Side-chain swaps in a nanobody against a TetR-family regulator

The target is a putative TetR-family transcriptional regulator from Paenibacillaceae.

Target sequence: MTLKSRELMIEGAVKLLGQRGVHAASFTEIMKATGAPRGSIYHHFPEGKDQLVKEAVELAGKRAISFLNTLEGQPAEIVAEKFISLWRMLLSHSNFEMGCSVLAVTVESDSSDLLEQAAAVFQQWSDHLTALLNAGGLDLAKAKGLANVIIASCEGAVAISRAQKSFDTFDMVAEQLLIMIKSVSNPHQETK

Starting nanobody, numbered sequentially rather than by an antibody scheme: QVQLVESGGGLVQAGGSLRLSCVVSGSISDLALMGWYRQAPGKQRELVAAIIDESMINYVDSVKGRFTISKDNAKKTVYLQMNSLKPEDTADYFCNLIGLLFGGEEVWGQGTQVTVSS

This is the structural model for those sequences.
Amino acid sequence: MTLKSRELMIEGAVKLLGQRGVHAASFTEIMKATGAPRGSIYHHFPEGKDQLVKEAVELAGKRAISFLNTLEGQPAEIVAEKFISLWRMLLSHSNFEMGCSVLAVTVESDSSDLLEQAAAVFQQWSDHLTALLNAGGLDLAKAKGLANVIIASCEGAVAISRAQKSFDTFDMVAEQLLIMIKSVSNPHQETK
Amino acid sequence: QVQLVESGGGLVQAGGSLRLSCVVSGSISDLALMGWYRQAPGKQRELVAAIIDESMINYVDSVKGRFTISKDNAKKTVYLQMNSLKPEDTADYFCNLIGLLFGGEEVWGQGTQVTVSS
């Protein structure tokens, strides 16, 4: 674990942002979480905490896109189901202790740079999911609307489920989203 | 540093089977998106299968029902069981790893050749 320490520090920040929010993603907490040497952190992030947080938000954003890329060519219903399942895995593998790192920045920061980065990530997620749903059989307008509903609903469902320490709310939201995509995909909807 | 080492490729007759292995050396998150990609001569690299865990597996349609991806987190290994092989499966097969929930590296292996003879 030599020249890869920088990525582990960013990974630690993603985790801390999702678990404890923006104020917890400090160099001290990163050293505790990763075991990184004190000098190594200051060497890698000379512009400070905001540099680290911005890079963590960017990484979290890119990883969701990397997952979505594996769904190219799938029917829209499968794309939606798998994307929603990724959010469920965030809760299950963290034992309900992880929320979305991008959302944490969105709701907690008053830094215009960090908010702009978060906005760019949400736009990238929306655009990419829209393209996959459209390629998977939905009209473009419906794909765009549904992509934004899915993203917002998954964010809210994760946040609520984190507090409840239960999948009950998440699974109800997921069921309604899948009903919604089926309804939009129904060829007997008469309007065009 | 993280490295991926593929093995298990070779020459096989149509209808035969091969099992590819991809061993990760180094430290990784248990929640990694791992996949197999392939590249035939003169073609773009394409996804074959991807896995996060047993509940989150994706296949390209052309291999569905014939190929099975699996992951052993304890051994840091991803497998691709390839059954009912066809000449069009002939390609270089590459392992890929991307950390998801905790970030992490994107890493590619060097590849292993699969040749399916008619």

Every structure and binding outcome here is a computer prediction, not a measurement.

Q: In the first round, does Leu33Val/Asp53Ile push the binder's predicted affinity up or down?

A: Far down. Originally, Leu33 in CDR1 rests on target Thr70, and Asp53 in CDR2 grazes target Met89. The variant cannot be placed reliably, so contacts cannot show which swap is responsible.

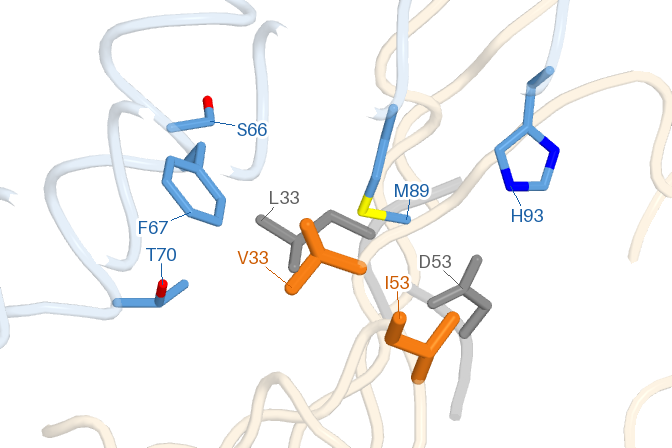
Leu33Val/Asp53Ile near target Thr70 and Met89, with old side chains gray, new ones orange and target residues blue. Dashes in these pictures mark polar contacts in a single prediction; the text counts only contacts that most of the models share.

Q: Is Leu100Phe/Phe102Tyr, in CDR3, predicted to be better, worse or a tie?

A: Worse. Phe100 keeps leucine's contact with target Arg63 and adds Phe67 and Leu86. However, Tyr102 only skims the target where Phe102 lay against Lys15 and Met98, a loss that may outweigh the gain.

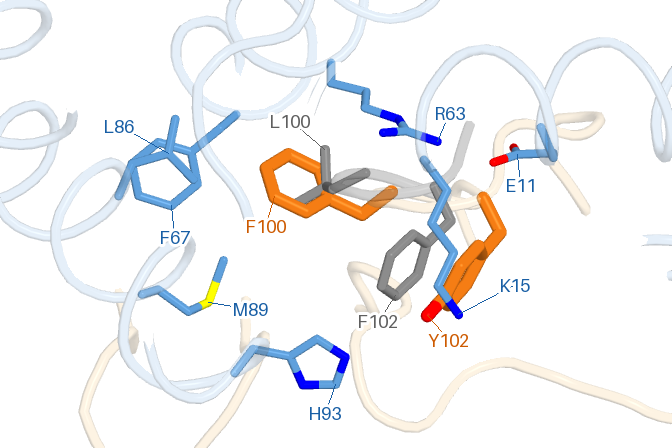
Leu100Phe/Phe102Tyr with target Lys15, Arg63, Phe67 and Leu86.

Q: Would Ile57Phe/Ile98Asp/Leu100Glu likely compromise the binder's hold?

A: Yes, a weaker hold is expected. The backbone at 57 gains a hydrogen bond to target Lys82. Asp98 and Glu100 both hydrogen-bond to target Ser66, replacing nonpolar packing against Ser66 and Arg63. The binder shifts and loses hydrogen bonds to target Arg63, Thr70 and Gln74, apparently a poor trade.

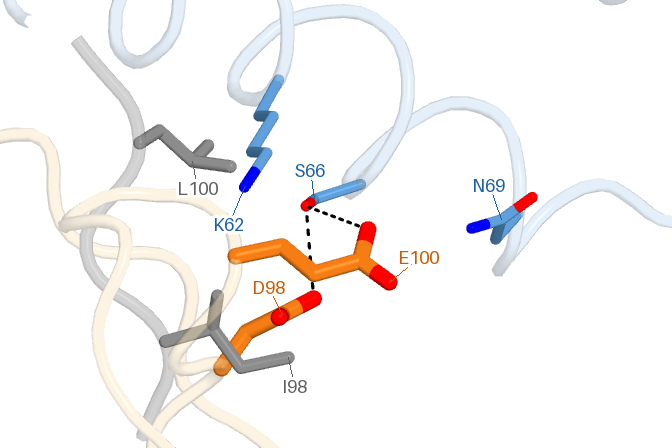
Ile98Asp/Leu100Glu near target Lys62 and Ser66, with the old binder overlaid on the new pose.

Q: Is modelled binding worse or better with Ile57Asn in CDR2?

A: Much worse. Ile57 only brushes target Lys82, whereas Asn57 bonds to it through the backbone. Elsewhere, contacts with target Thr70 and Arg63 disappear, suggesting that isoleucine helps support the binder's shape.

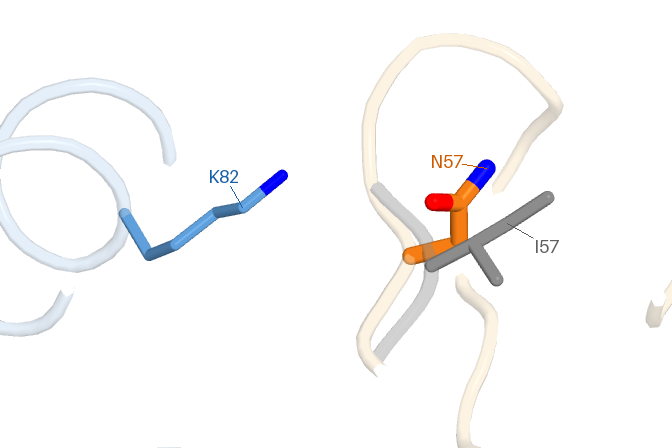
Ile57Asn beside target Lys82.

Q: Which way would you expect Tyr59Ser/Leu100Lys/Phe102Ser to move affinity?

A: Down, by prediction. Position 59 loses its backbone hydrogen bond to target Gln74, while 100 and 102 let go of target Arg63, Lys15 and Met98, and the binder shifts. Lysine may be repelled by that arginine, and serine cannot cover what a ring did, but neither effect is isolated.

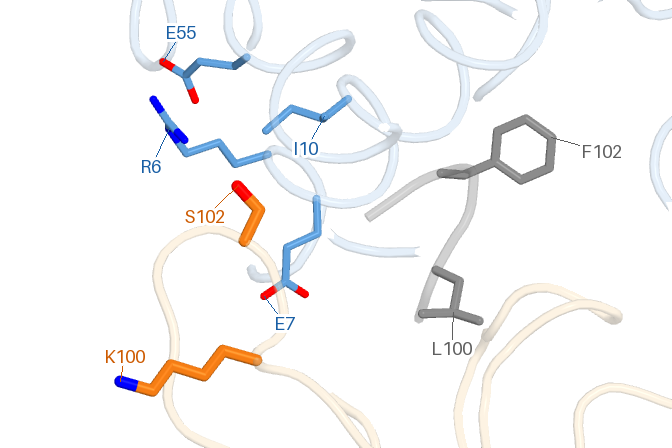
Leu100Lys/Phe102Ser near target Arg6 and Glu7, with the old binder overlaid on the new pose.

Q: How would you tag Tyr59Ile in CDR2: better, worse or tie?

A: Worse, by a wide computed margin. Tyr59 bonds to target Gln74 through its backbone, and the variant has no trustworthy placement. Isoleucine has the same backbone atoms, so that contact alone does not explain the drop.

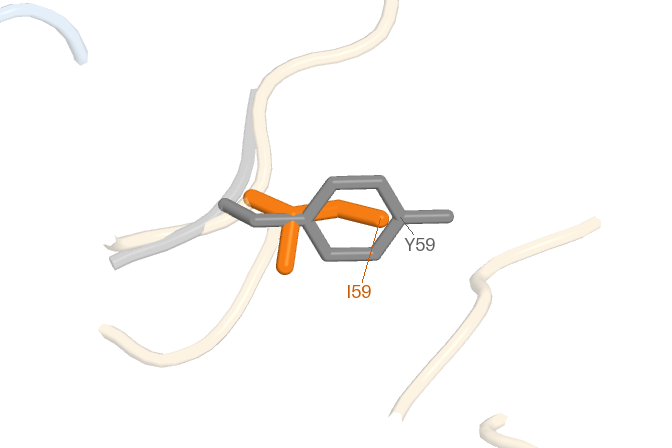
Tyr59Ile, with the variant overlaid on the earlier pose.

Q: Would Leu33Ser in CDR1 be likely to loosen the binder's grip?

A: Yes, the predicted grip is far weaker. Leu33 lies against target Thr70, but Ser33 hydrogen-bonds to target His93 in a shifted pose that loses bonds to Glu11, Arg63 and Thr70. Leucine's bulk may help seat the binder, which would also fit the first round.

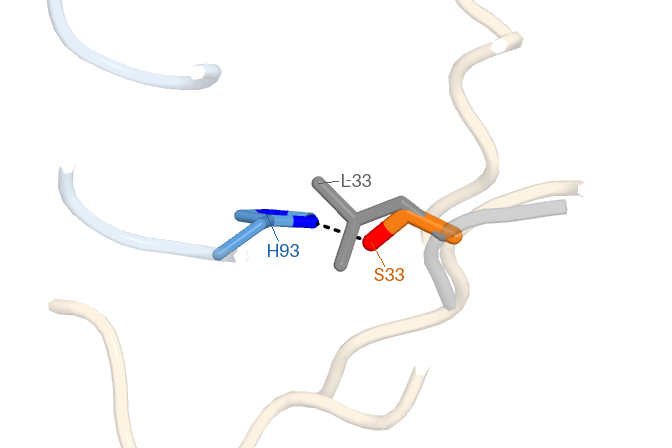
Leu33Ser beside target His93, with the old binder overlaid on the new pose.

Q: Is predicted binding worse or better with Met56Asn in CDR2?

A: Better. Met56 nestles against target Phe67, Lys82, Ser85 and Met89, a patch that the shorter, polar asparagine scarcely reaches. Binder Leu101 gains contact with target His93, but hydrogen bonds to target Thr70 and Glu11 vanish, so the contacts do not readily explain the gain. This variant becomes the working design.

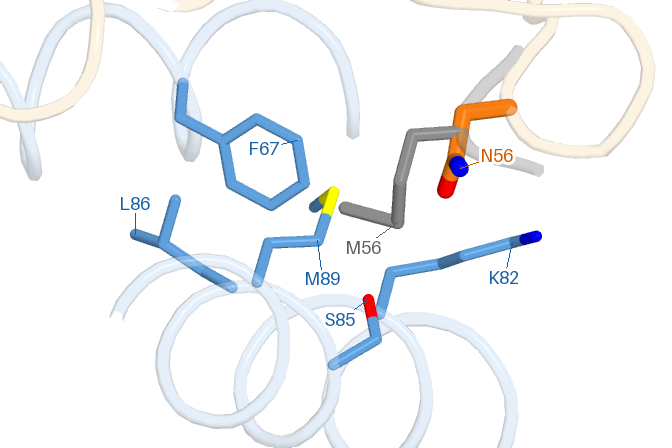
Met56Asn with target Phe67, Lys82, Ser85 and Met89.

Q: Does Phe102Tyr/Gly103Ala push the working design's computed affinity up or down?

A: Up. The ring at 102 stays on target Lys15 and Met98 and trades His93 for Glu11. Alanine's methyl group settles against target Val14 and Leu59, which glycine hardly reached. Both swaps are carried forward, and the closer CDR3 fit may owe something to either.

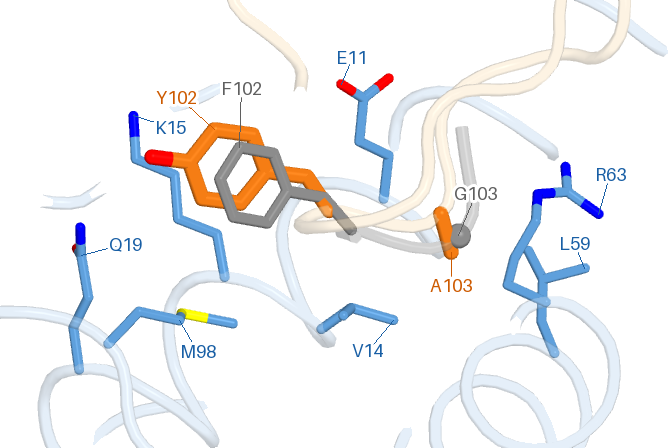
Phe102Tyr/Gly103Ala with target Glu11, Val14, Lys15, Leu59 and Met98.

Q: Better, worse or tie: what is the prediction for Ser29Asn/Leu31Val/Leu100Asp?

A: Far worse. In the working design, Ser29 and Leu31 in CDR1 both engage target His93, while Leu100 lies against target Arg63, Phe67 and Leu86. No dependable pose emerges for the variant. A charge beside those nonpolar residues could be costly, though any of the swaps may contribute.

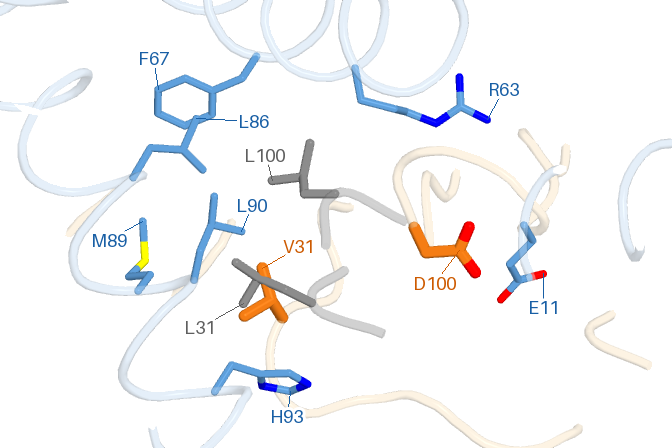
Leu31Val/Leu100Asp overlaid on the earlier pose, near target Arg63, Phe67 and His93.

Q: Would Leu31Thr/Ala103Pro likely compromise the hold on the target?

A: Yes, severely, in the model. Thr31 retains leucine's contacts with target Met89 and His93, but Pro103 loses alanine's fit against target Val14 and Leu59. Proline may distort CDR3, or threonine may offer too little nonpolar surface.

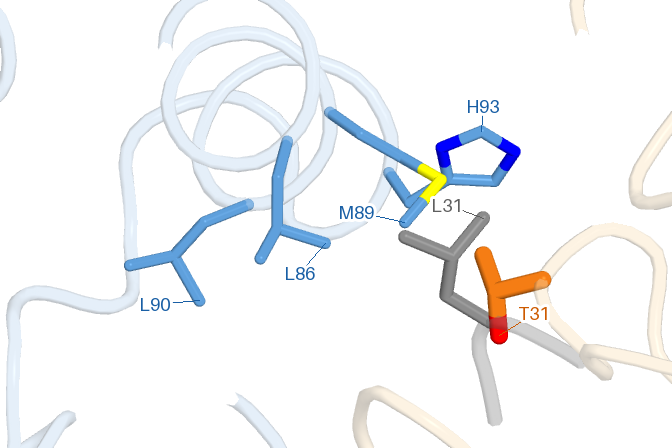
Leu31Thr with target Met89, Leu90 and His93.

Q: Is binding expected to be worse or better with Asp30Tyr/Ile52Val?

A: Much worse. Tyr30 removes a negative charge near target Glu11 but finds no lasting partner. Val52 in CDR2 still meets target Phe67 and Met89, as isoleucine did. Contacts with target His93 and Arg63 are lost elsewhere, perhaps outweighing any relief from repulsion.

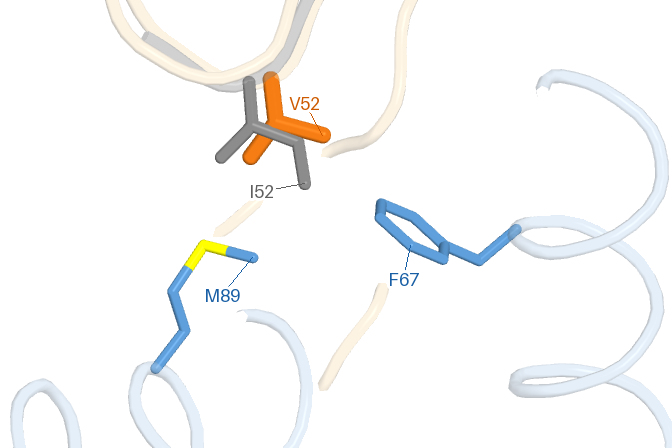
Ile52Val with target Phe67 and Met89.

Q: In your view, does Leu100Tyr raise or lower affinity?

A: It lowers predicted affinity sharply. Leucine fits against target Arg63, Phe67 and Leu86, whereas tyrosine makes no stable contact and the binder moves. A rigid ring with a polar tip probably suits this patch poorly.

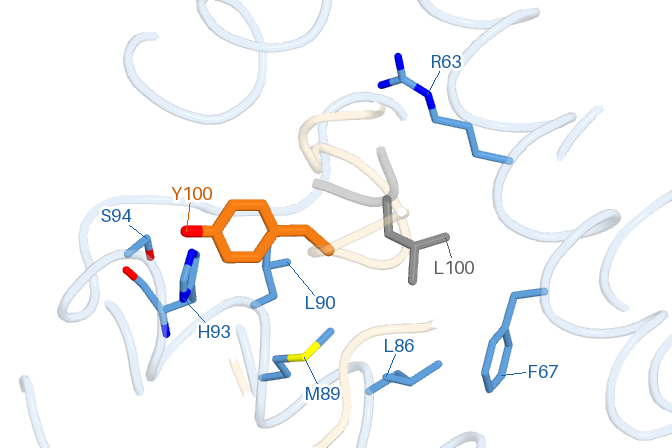
Leu100Tyr with target Arg63, Phe67 and Leu86.

Q: Which tag fits Tyr102Trp: better, worse or tie?

A: Worse, with a large predicted drop. Tryptophan stays on target Lys15 and Met98 but exchanges Glu11 for Ser94, and binder Leu100 comes off target Arg63. The larger ring may disturb the surrounding loop.

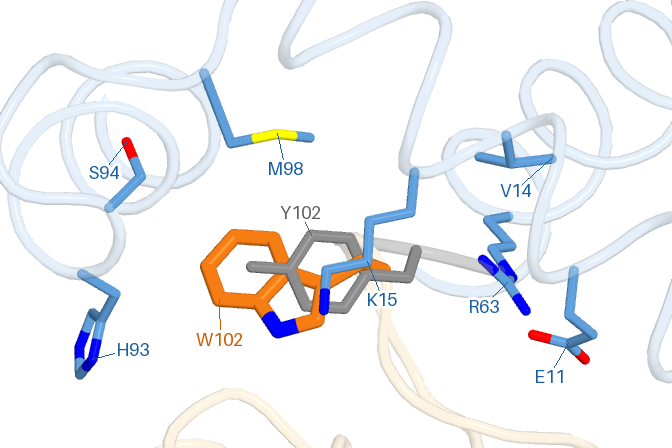
Tyr102Trp with target Glu11, Lys15, Ser94 and Met98.

Q: Would Asn56Met/Asn58Thr/Leu101Met likely weaken the binder's hold?

A: Unlikely; the hold is predicted to tighten. Where Asn56 now rests only on target Met89, the restored methionine also covers Phe67, Lys82, Ser85 and Leu86. Thr58 leans on target Gln74, giving up asparagine's hydrogen bonds to Thr70 and Gln74. Met101 keeps leucine's target partners, Leu90, His93, Ser94 and Met98, and may fit them more flexibly. All three enter the working design, but none can be singled out, especially as asparagine earlier beat methionine at 56.

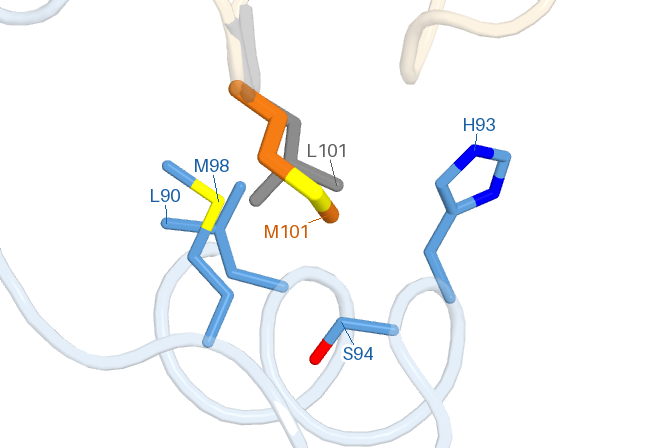
Leu101Met with target Leu90, His93, Ser94 and Met98.

Q: Is computed binding worse or better with Ala103Leu/Glu105His in CDR3?

A: Worse. Leu103 gives up alanine's contact with target Leu59 for a backbone hydrogen bond to Glu11. His105 bonds to target Glu7, where glutamate only skirted Lys4 and Arg63. Binder Leu100 also leaves target Phe67, so the new bonds may not repay the lost packing.

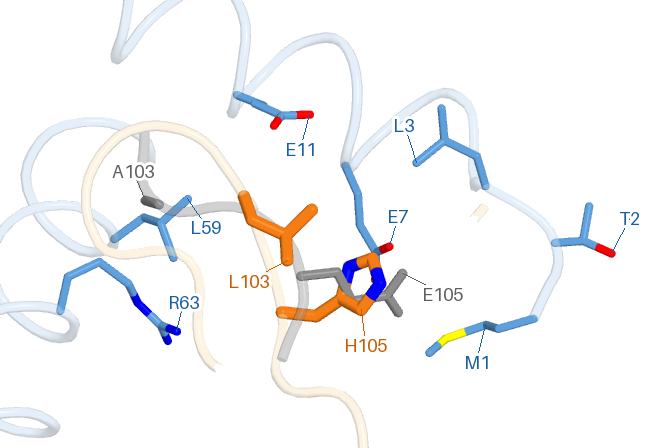
Ala103Leu/Glu105His with target Glu7, Glu11 and Leu59.

Q: Does Met101Val send the modelled affinity up or down?

A: Steeply down. Methionine spans target Leu90, His93, Ser94 and Met98, while valine holds none of them and the binder shifts. Its short, branched side chain probably cannot reach this patch.

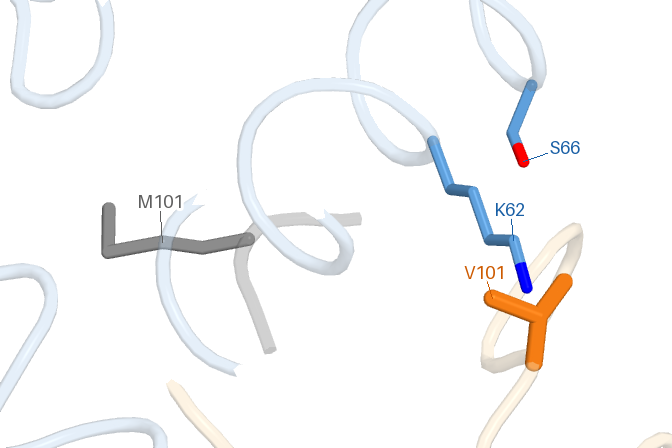
Met101Val near target Lys62 and Ser66, with the old binder overlaid on the new pose.

Q: Would you call Tyr102Ser better, worse or a tie?

A: Far worse, as computed. Serine hydrogen-bonds to target Glu11 and, through its backbone, to Arg63, but gives up the ring's contacts with target Lys15 and Met98. Polar bonds seem a poor substitute for that broad surface.

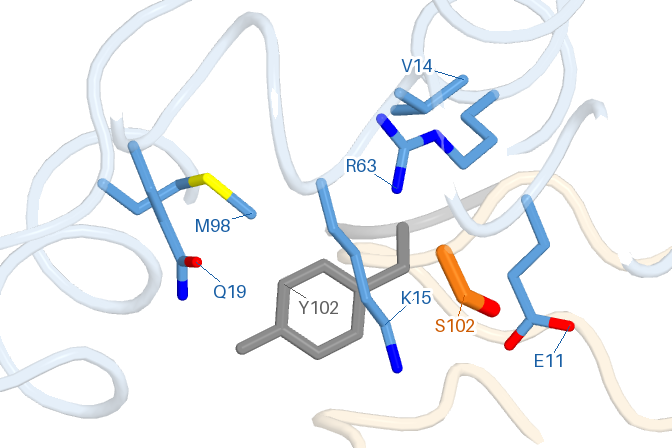
Tyr102Ser with target Glu11, Lys15, Arg63 and Met98.

The best design overall comes from round 15. It differs from the start by Asn58Thr/Leu101Met/Phe102Tyr/Gly103Ala and is predicted to bind far better, with a confidently modelled interface.

Final sequence: QVQLVESGGGLVQAGGSLRLSCVVSGSISDLALMGWYRQAPGKQRELVAAIIDESMITYVDSVKGRFTISKDNAKKTVYLQMNSLKPEDTADYFCNLIGLMYAGEEVWGQGTQVTVSS

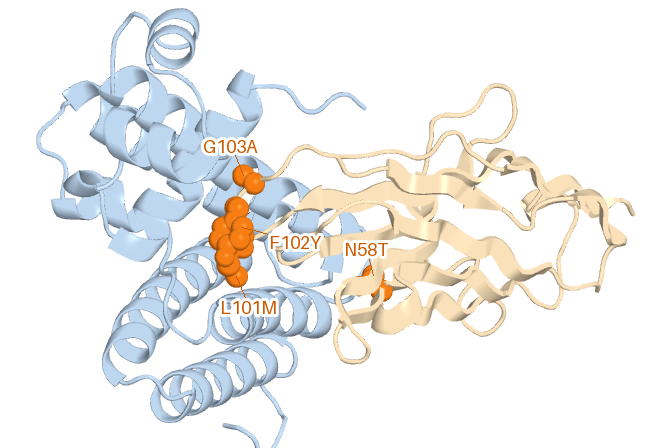
The whole final complex, with the target pale blue, the binder pale orange and side chains that differ from the start as orange spheres.

The predictions favor a binder whose CDR3 fits closely along the target's helices. That means leucine at 100 against target Arg63 and Phe67, and a long nonpolar side chain, methionine or leucine, at 101 against target Leu90 and His93. It also means a single aromatic ring at 102 against target Lys15 and Met98, and a small residue such as alanine at 103 beside target Leu59.

Around that loop, they favor keeping binder Leu31, Leu33 and Ile52 on the target surface around Phe67 and Met89, with binder Ile57 and Tyr59 unchanged. Position 56 accommodates methionine or asparagine. They argue against shrinking binder residues 33, 101 or 102, placing tryptophan at 102 or tyrosine at 100, and, less certainly, adding charge at 100 or enlarging 103. Trading packing for new hydrogen bonds repeatedly accompanies weaker predicted binding.